Engineer: One phenylalanine stands out at this site, set between a tyrosine and a histidine in an aromatic loop of the target, a blue (type 1) copper domain-containing protein from a Vulcanimicrobiota bacterium.

The target sequence is MRKYLGALALLLTACTAGGIPSSSGGGGGGVTINISLSQFGPHSTPYGQSGGFSPSVTTVSVGTQLHFTNIDNFCCHTATLIPNATSFPSGSPFTQKATQPSGSTLSGGFSSGALQPNASSQTITADQPGTYLYGCYFHYGAPMRAAIVVQ

The starting minibinder, 84 residues long, is DSDLKDYFNQMFKEMQEMADYFLKKGDLEKLMKLLQAKHNAFSQYILKKIENDDENSEDVTKYMEKFNHKYFSLYKLVEKRKKQ

The predicted pose of the binder on its target:
């Protein structure tokens, strides 16, 4: 069971390219980024230390529809854009509370808002080429931050 | 704020006491379940404080970071012990 739990976590990661049969939120098509502070530990990226999101760097094409799903069994995580960042800031960059969903595009700025266990975000469109750094409003320094590359 | 500080101190102390007790007993599965429940309770409390604008945002961030650091250090310890 212990070894197979690790394999199950890998299967969840492998489902990011397709519609995960998750809750009713909006997980049909598109790309899912899974959120778990307990499962997704620190990873080095070109942008600094990532954590809490899988994949650590998500590469998609322009037009891809994305959503975030909290797969932890505890409250709460967000995926919130870090504006104008080329690498992860050392301290939390979030000066405005990000508990409510906002935005629908990567370039326009977005937050999933506070996602309860098993909840999924609104759809966020990868609307422009570029690198978008984002993190959790609550757990940024754990580390809980990652990147989306749109090409 | 005294309410946030008092709740943090209580929950932090309870996590350490549970860890001391259940690590000594070797009941790692129960410890992990109780630690996860404590984390959820604290996080729900924090969310309500933020949504109600009841607390200074710097204080909320400070206590959340301290709580998370403790929780994940214990989580990693439990995971290490399970692999022995």
């Amino acid at each position: 069971m212990r070894k197979y739990l690790g394999a199950l976590a890998l299967l969840l990661t492998a489902c990011t390219a397709g519609g995960i049969p998750s809750s009713s939120g909006g997980g049909g098509g598109g790309v899912t980024i899974n959120i778990s502070l307990s499962q997704f530990g620190p990873h080095s990226t070109p942008y600094g230390q990532s954590g809490g999101f899988s994949p650590s760097v998500t590469t998609v094409s322009v037009g891809t529809q994305l959503h975030f799903t909290n797969i932890d069994n505890f409250c709460c995580h967000t995926a919130t854009l870090i504006p104008n960042a080329t690498s992860f800031p050392s301290g939390s960059p979030f000066t405005q509370k990000a508990t409510q969903p906002s935005g629908s595009t990567l370039s326009g700025g977005f937050s999933s808002g506070a996602l309860q266990p098993n909840a999924s975000s609104q759809t966020i469109t990868a609307d422009q080429p570029g690198t978008y750094l984002y993190g959790c409003y609550f757990h940024y320094g754990a580390p809980m931050r990652a990147a989306i590359v749109v090409q | 704020d005294s309410d946030l500080k008092d709740y943090f101190n209580q929950m932090f102390k309870e996590m350490q006491e549970m860890a001391d007790y259940f690590l000594k007993k070797g009941d790692l599965e129960k410890l992990m379940k109780l630690l996860q429940a404590k984390h959820n309770a604290f996080s729900q409390y924090i969310l309500k404080k933020i949504e109600n604008d009841d607390e200074n945002s710097e204080d909320v961030t400070k206590y959340m970071e301290k709580f998370n650091h403790k929780y994940f250090s214990l989580y990693k310890l439990v995971e290490k012990r399970k692999k022995q």

Analyst: That is the target's Phe138, and the binder faces it and nearby loops with helices 2 and 3. All structures and binding effects here are computed predictions, not measurements. Substitutions are always in the binder, and the partners they touch belong to the target.

Engineer: What happens with Ser43Met, Gln44His and Ile50Tyr in helix 2? Ser43 and Gln44 touch Cys75, Gln44 hydrogen-bonds to Gln116, and Ile50 rests on Lys97, Thr99, Tyr137 and Phe138.

Analyst: That variant is inferior by the score, so the start remains the working design. No reliable binding arrangement emerges. The larger side chains may crowd this face, but none can be singled out.

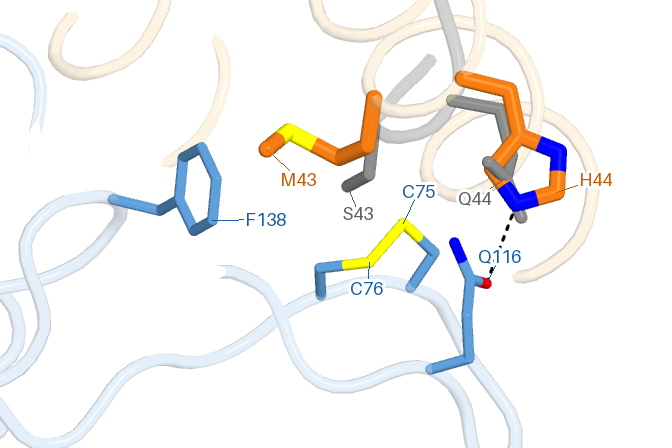
Ser43Met and Gln44His near target Cys75, Gln116 and Phe138, with old side chains gray, new ones orange and target residues blue. The close-ups each come from a single predicted structure, whose polar contacts are dashed; only those that persist from model to model count as bonds in the text.

Engineer: And Gln36Tyr in helix 2 with Tyr71Trp in helix 3? Gln36 hydrogen-bonds to Asn73, while Tyr71 grazes Phe74.

Analyst: The predicted effect is strongly positive, and both enter the working design. The binder shifts, with Tyr36 lying against Asn73 and Phe74, and Trp71 against Phe74. Broader rings probably bury more of this loop, though the credit is shared.

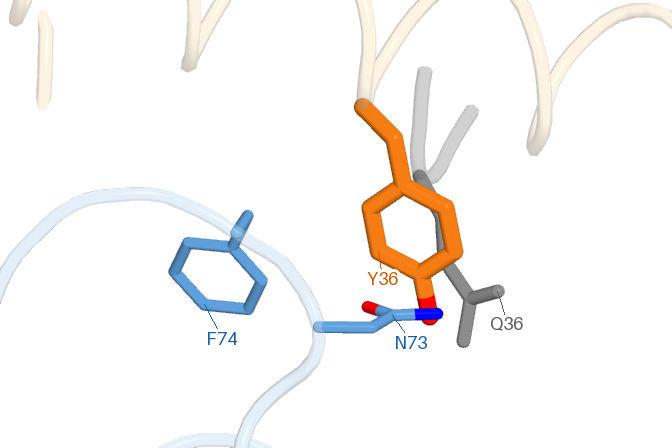
Gln36Tyr beside target Asn73 and Phe74.

Engineer: How about Glu65Gln and Phe72Arg in helix 3? Glu65 only brushes Ser92, and Phe72 sits on Leu37 and Ala142.

Analyst: By the score, far inferior. Gln65 still just brushes Ser92. Arg72 keeps both partners and hydrogen-bonds to Leu37's backbone, but placing a charge against nonpolar residues may cost more than that bond repays.

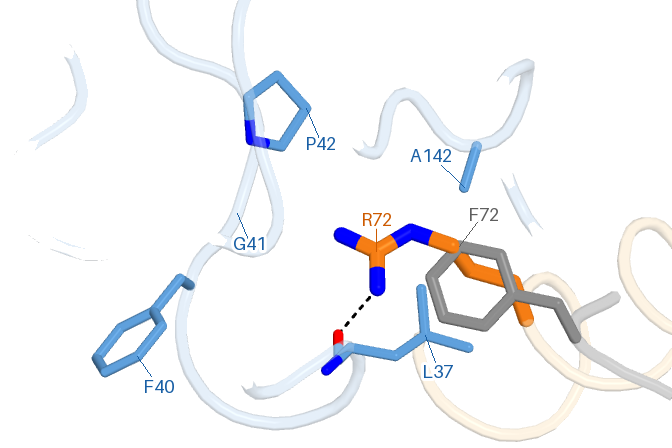
Phe72Arg near target Leu37, Pro42 and Ala142.

Engineer: What does His39Met do alone? This helix 2 histidine touches Phe74 and hydrogen-bonds to His139 and the Cys75 backbone.

Analyst: It is far superior by the score and joins the working design. Met39 nestles against Leu37 and His139, while binder Tyr36 moves onto Leu37 and Ser38, and binder Ser43 bonds to His139. A flexible, nonpolar side chain apparently suits this spot well enough to outweigh the lost hydrogen bonds.

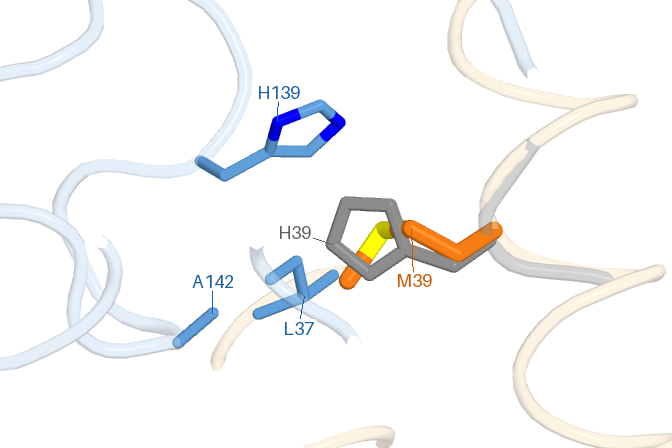
His39Met near target Leu37 and His139, with the old binder overlaid on the new pose.

Engineer: In helix 3, Thr61 hydrogen-bonds to Tyr137 and Met64 leans on Phe138. What follows from Thr61Gln with Met64Leu?

Analyst: A large negative predicted effect. Gln61 bonds to Ser92 instead, and Leu64 touches Tyr137 and Phe138. Branched leucine may fit these rings less well than methionine, but this variant cannot separate the substitutions.

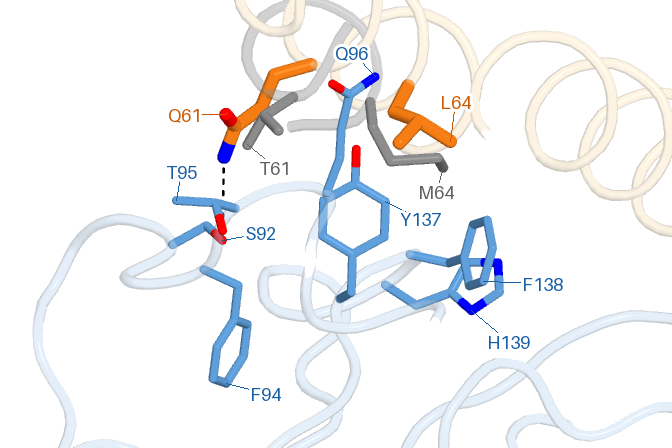
Thr61Gln and Met64Leu near target Ser92, Tyr137 and Phe138.

Engineer: Consider Ile50Ser, Ser57Thr and Asn68Ile. Ile50 contacts Gln96 and Tyr137. In helix 3, Ser57 touches Gln96, and Asn68 hydrogen-bonds to Phe138's backbone beside His139 and Gly141.

Analyst: The variant is far inferior by the score, and the binder repositions. Ser50 bonds to Thr99 but leaves Tyr137, Thr57 has no lasting partner, and Ile68 meets His139 and Ala142. Isoleucine's side chain cannot make the backbone bond, one plausible cost among several.

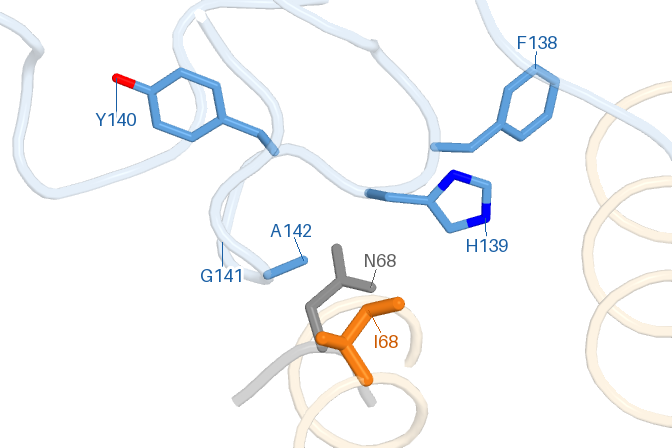
Asn68Ile beside target Phe138, His139 and Ala142.

Engineer: What about Leu47Ile, Asn68Met and Tyr75Arg? Leu47 in helix 2 rests on Phe138, Asn68 bonds to that residue's backbone, and Tyr75 in helix 3 covers Pro42.

Analyst: The predicted effect is strongly negative, again with a shift. Ile47 touches Cys76 and Phe138, Met68 retains only His139, and Arg75 bonds to Leu37's backbone. Losing the asparagine's bond and the ring against proline could both matter.

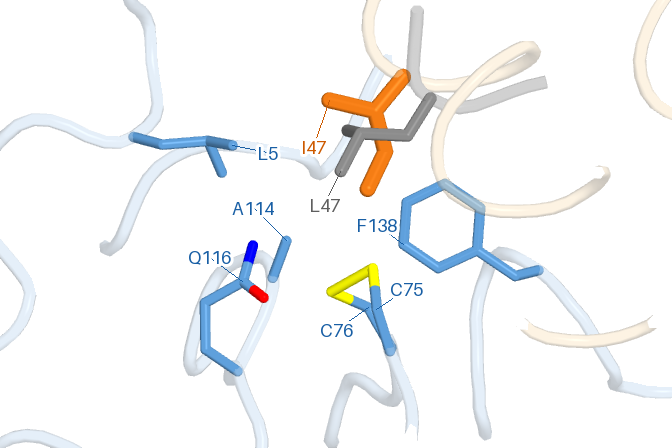
Leu47Ile near target Cys76 and Phe138.

Engineer: And Asn68His with Phe72Trp? Asn68 holds the Phe138 loop, while Phe72 lies on Pro42, Ala142 and Pro143.

Analyst: This pair is also far inferior by the score. The binder moves, His68 lands on Leu37 and Ala142, and Trp72 merely skims Leu37 and Ser38. The larger rings probably cannot fit where their predecessors do.

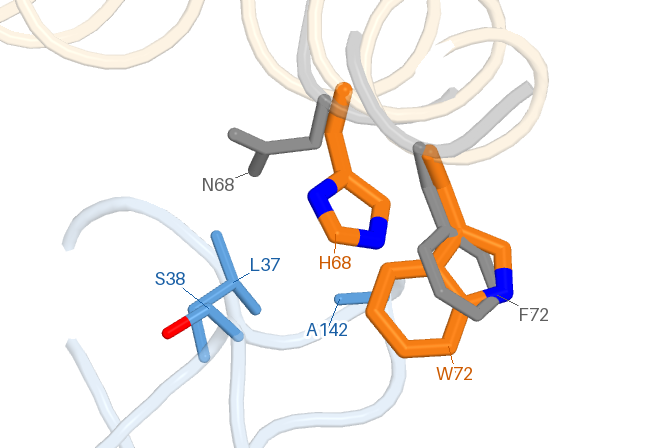
Asn68His and Phe72Trp near target Leu37, Ser38 and Ala142, with the old binder overlaid on the new pose.

Engineer: How do Gln44Glu and Ile50Glu fare? Gln44 touches Cys75, and Ile50 touches Gln96 and Tyr137.

Analyst: Their predicted effect is negative. Glu44 stays on Cys75, and Glu50 hydrogen-bonds to Lys97 and Tyr137, but binder Thr61 loses Tyr137. The new bonds may not repay stripping water from a carboxylate.

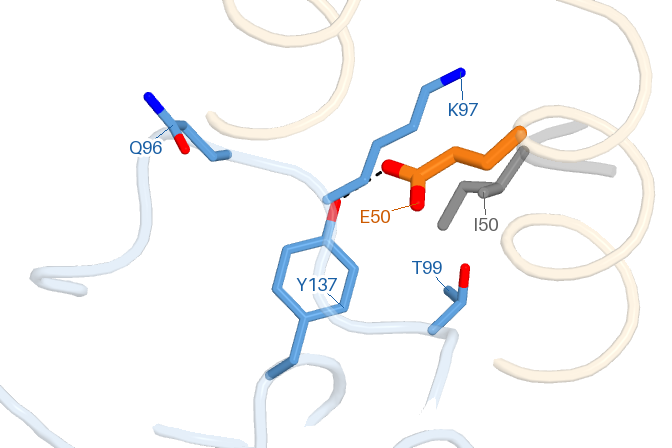
Ile50Glu among target Gln96, Lys97, Thr99 and Tyr137.

Engineer: What of Asn40Ser and Gln44Lys in helix 2? Asn40 touches Phe74 and bonds to Cys75's backbone, and Gln44 rests against Cys75.

Analyst: The score is about level, so neither is kept. Both replacements preserve those contacts, suggesting these positions accept other polar residues.

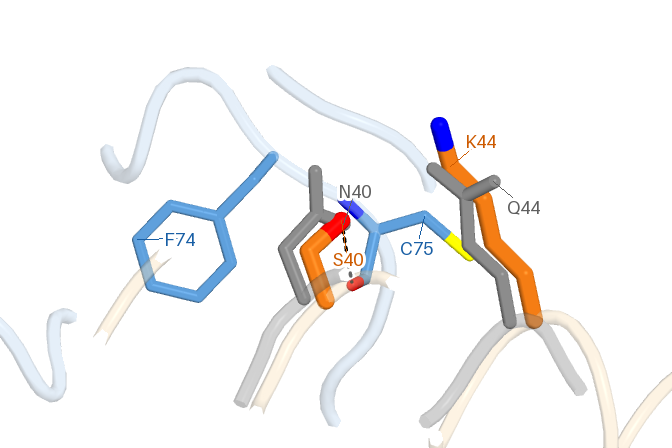
Asn40Ser and Gln44Lys beside target Phe74 and Cys75.

Engineer: Take Ser43Thr, Ser57Asn and Glu65Asp. Ser43 hydrogen-bonds to His139, Ser57 touches Gln96, and Glu65 touches Ser92.

Analyst: This variant is superior by the score and becomes the working design. Thr43 keeps its bond and adds packing against Phe138 and His139. Asn57 bonds to Tyr137 and the backbones of Phe94, Thr95 and Lys97, while Asp65 bonds to Ser92's backbone. Short polar groups seem well matched to exposed loop backbone, though no substitution is isolated.

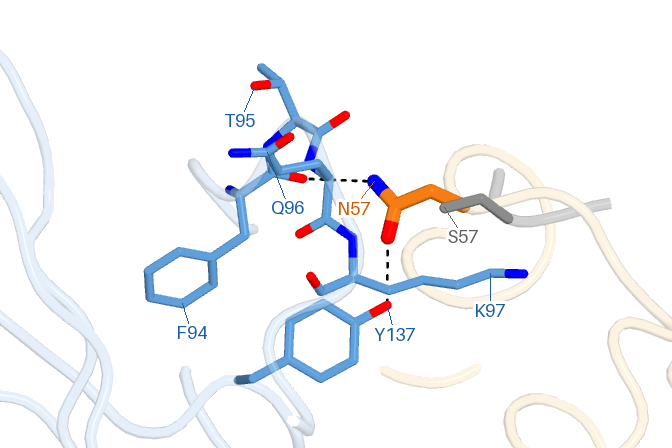
Ser57Asn among target Phe94, Thr95, Gln96, Lys97 and Tyr137.

Engineer: What about His69Lys, where the helix 3 histidine has no regular partner?

Analyst: The predicted effect is neutral, and it is not adopted. Lysine finds no partner either.

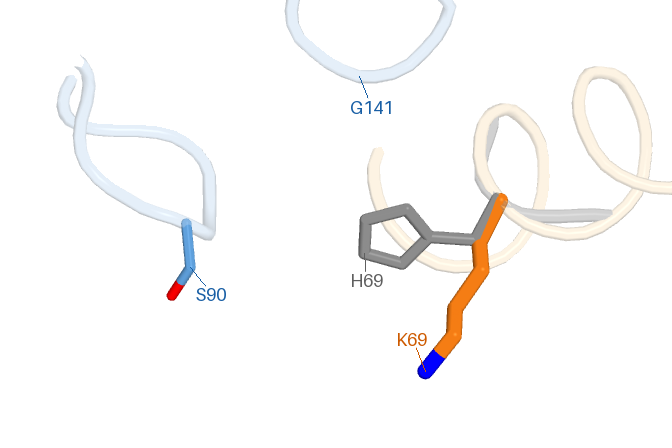
His69Lys near target Ser90 and Gly141.

Engineer: And Met39Gln with Leu47Ser? Met39 contacts Leu37 and His139, and Leu47 contacts Thr99 and Phe138.

Analyst: By the score, the pair is inferior. Gln39 retains only Leu37, Ser47 hardly reaches Cys75 and Phe138, and binder Asp53 loses its salt bridge to Lys97. Reduced nonpolar coverage is a likely cause.

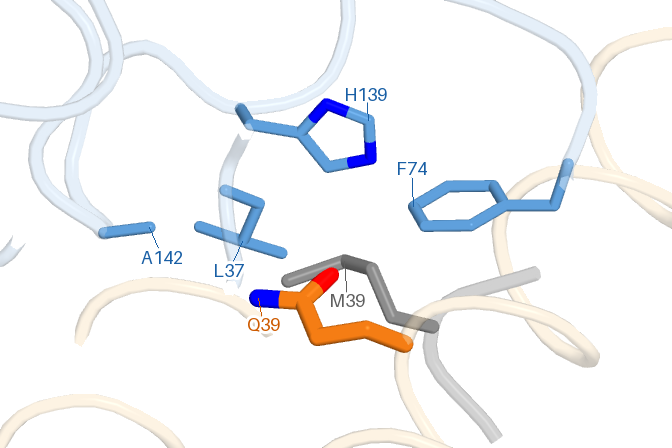
Met39Gln near target Leu37 and His139.

Engineer: In helix 3, Val60 and Thr61 both touch Tyr137, and Thr61 also meets Ser92. What do Val60Ile and Thr61Gln bring?

Analyst: Essentially no change by the score, so the working design stands. Ile60 stays on Tyr137. Gln61 bonds to Ser92 and Tyr137's backbone, but binder Asp65 loses Ser92, perhaps cancelling the gain.

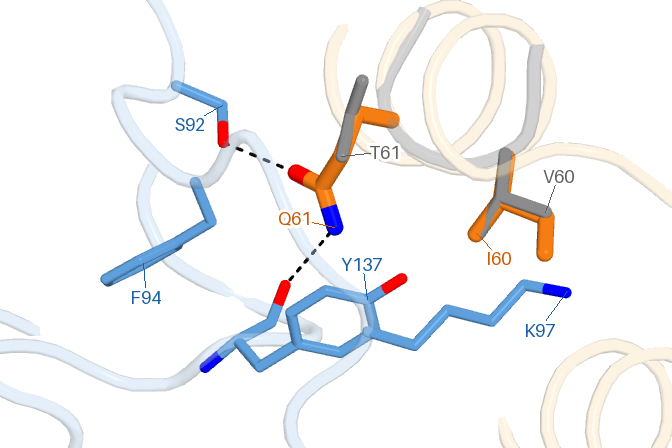
Val60Ile and Thr61Gln near target Ser92 and Tyr137.

Engineer: What about Asp20Asn in helix 1, where aspartate makes no lasting target contact?

Analyst: The predicted effect is negligible, and Asp20 stays. Asparagine also remains clear of the target, so the charge seems unimportant here.

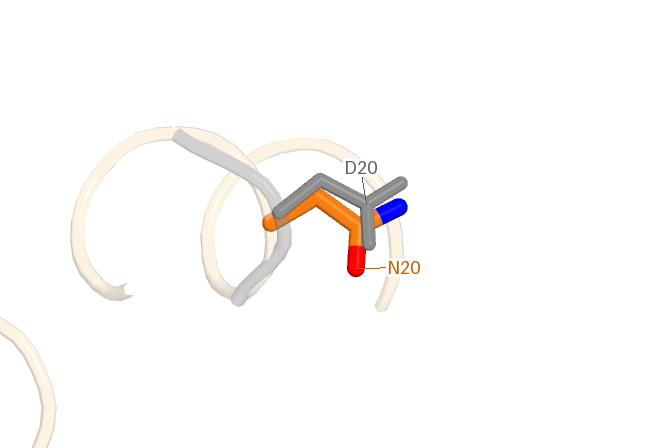
Asp20Asn, with no target residue close enough to draw.

Engineer: How do Met64Trp and Asn68Gln compare? Met64 lies on Tyr137 and Phe138, and Asn68 bonds to Phe138's backbone while touching His139, Gly141 and Ala142.

Analyst: Their predicted effect is strongly negative. Trp64 bonds to that backbone but leaves Tyr137, and Gln68 keeps only His139. Every replacement for Asn68 loses its bond, suggesting that its exact reach matters, although each comes with other substitutions.

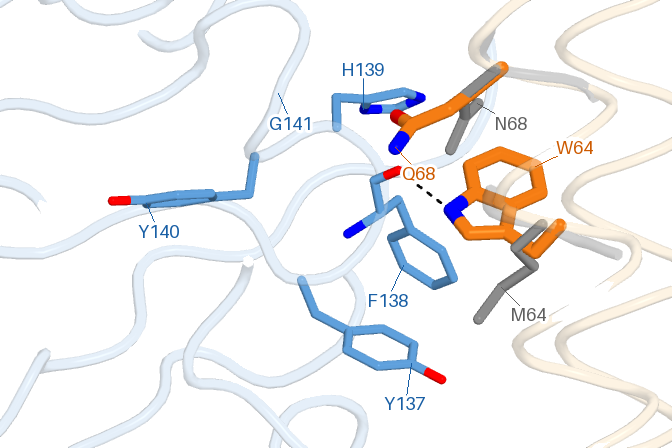
Met64Trp and Asn68Gln near target Tyr137, Phe138 and His139, with the old binder overlaid on the new pose.

Engineer: And Thr61Gln alone, replacing the threonine against Ser92 and Tyr137?

Analyst: It roughly ties by the score and is not kept. Gln61 again bonds to Ser92 and Tyr137's backbone. This tolerance points toward Met64Leu as the earlier pair's problem, though the working design has since changed.

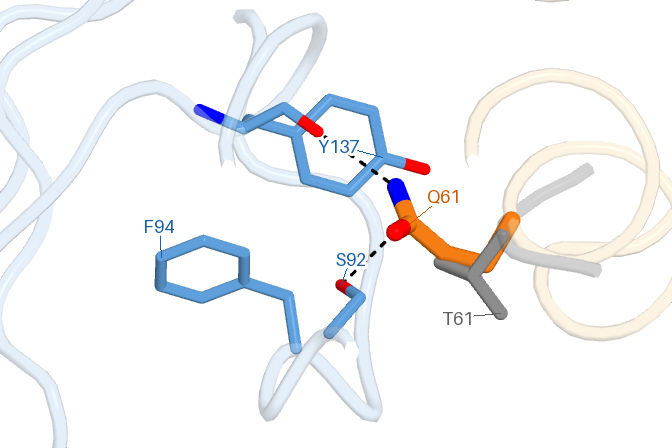
Thr61Gln near target Ser92, Phe94 and Tyr137.

Engineer: What does Met18Leu do? That helix 1 methionine has no consistent target partner.

Analyst: The predicted effect is about nil, so Met18 remains. Leucine likewise stays out of the interface.

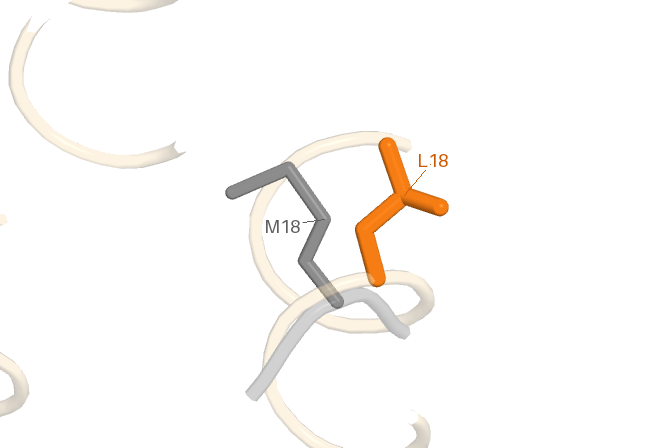
Met18Leu, with no target residue near enough to show.

Engineer: Which design is best overall?

Analyst: The one carrying Gln36Tyr, His39Met, Ser43Thr, Ser57Asn, Glu65Asp and Tyr71Trp. It is far superior to the start by the score, with a confidently predicted interface.

Its sequence is DSDLKDYFNQMFKEMQEMADYFLKKGDLEKLMKLLYAKMNAFTQYILKKIENDDENNEDVTKYMDKFNHKWFSLYKLVEKRKKQ

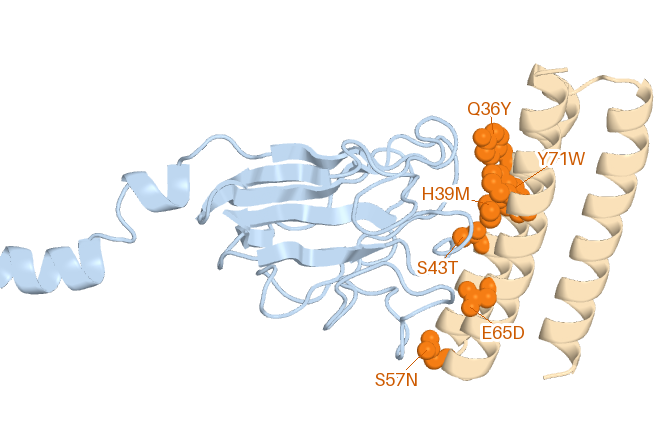
The whole final complex, with the target pale blue, the binder pale orange and side chains differing from the start as orange spheres.

Engineer: So what does this target want from a binder?

Analyst: The predictions favor nonpolar packing bordered by short polar side chains. Binder Tyr36, Met39 and Trp71 cover target Leu37, with methionine the one gain shown in isolation. Binder Leu47, Ile50 and Met64 pack around target Tyr137 and Phe138, while binder Phe72 and Tyr75 lay rings on target Pro42.

For polar contacts, they favor binder Asn57, Asp65 and Asn68 bonding to loop backbone, Thr43 bonding to target His139, and Asp53 pairing with target Lys97. Binder positions 40, 44, 60 and 61 allow some variation.

Judging from combined substitutions, the predictions argue against replacing Asn68 or Met64, putting polar residues at 39, 47 or 50, or placing arginine or tryptophan at 72. An added hydrogen bond is not expected to help reliably if it sacrifices good packing.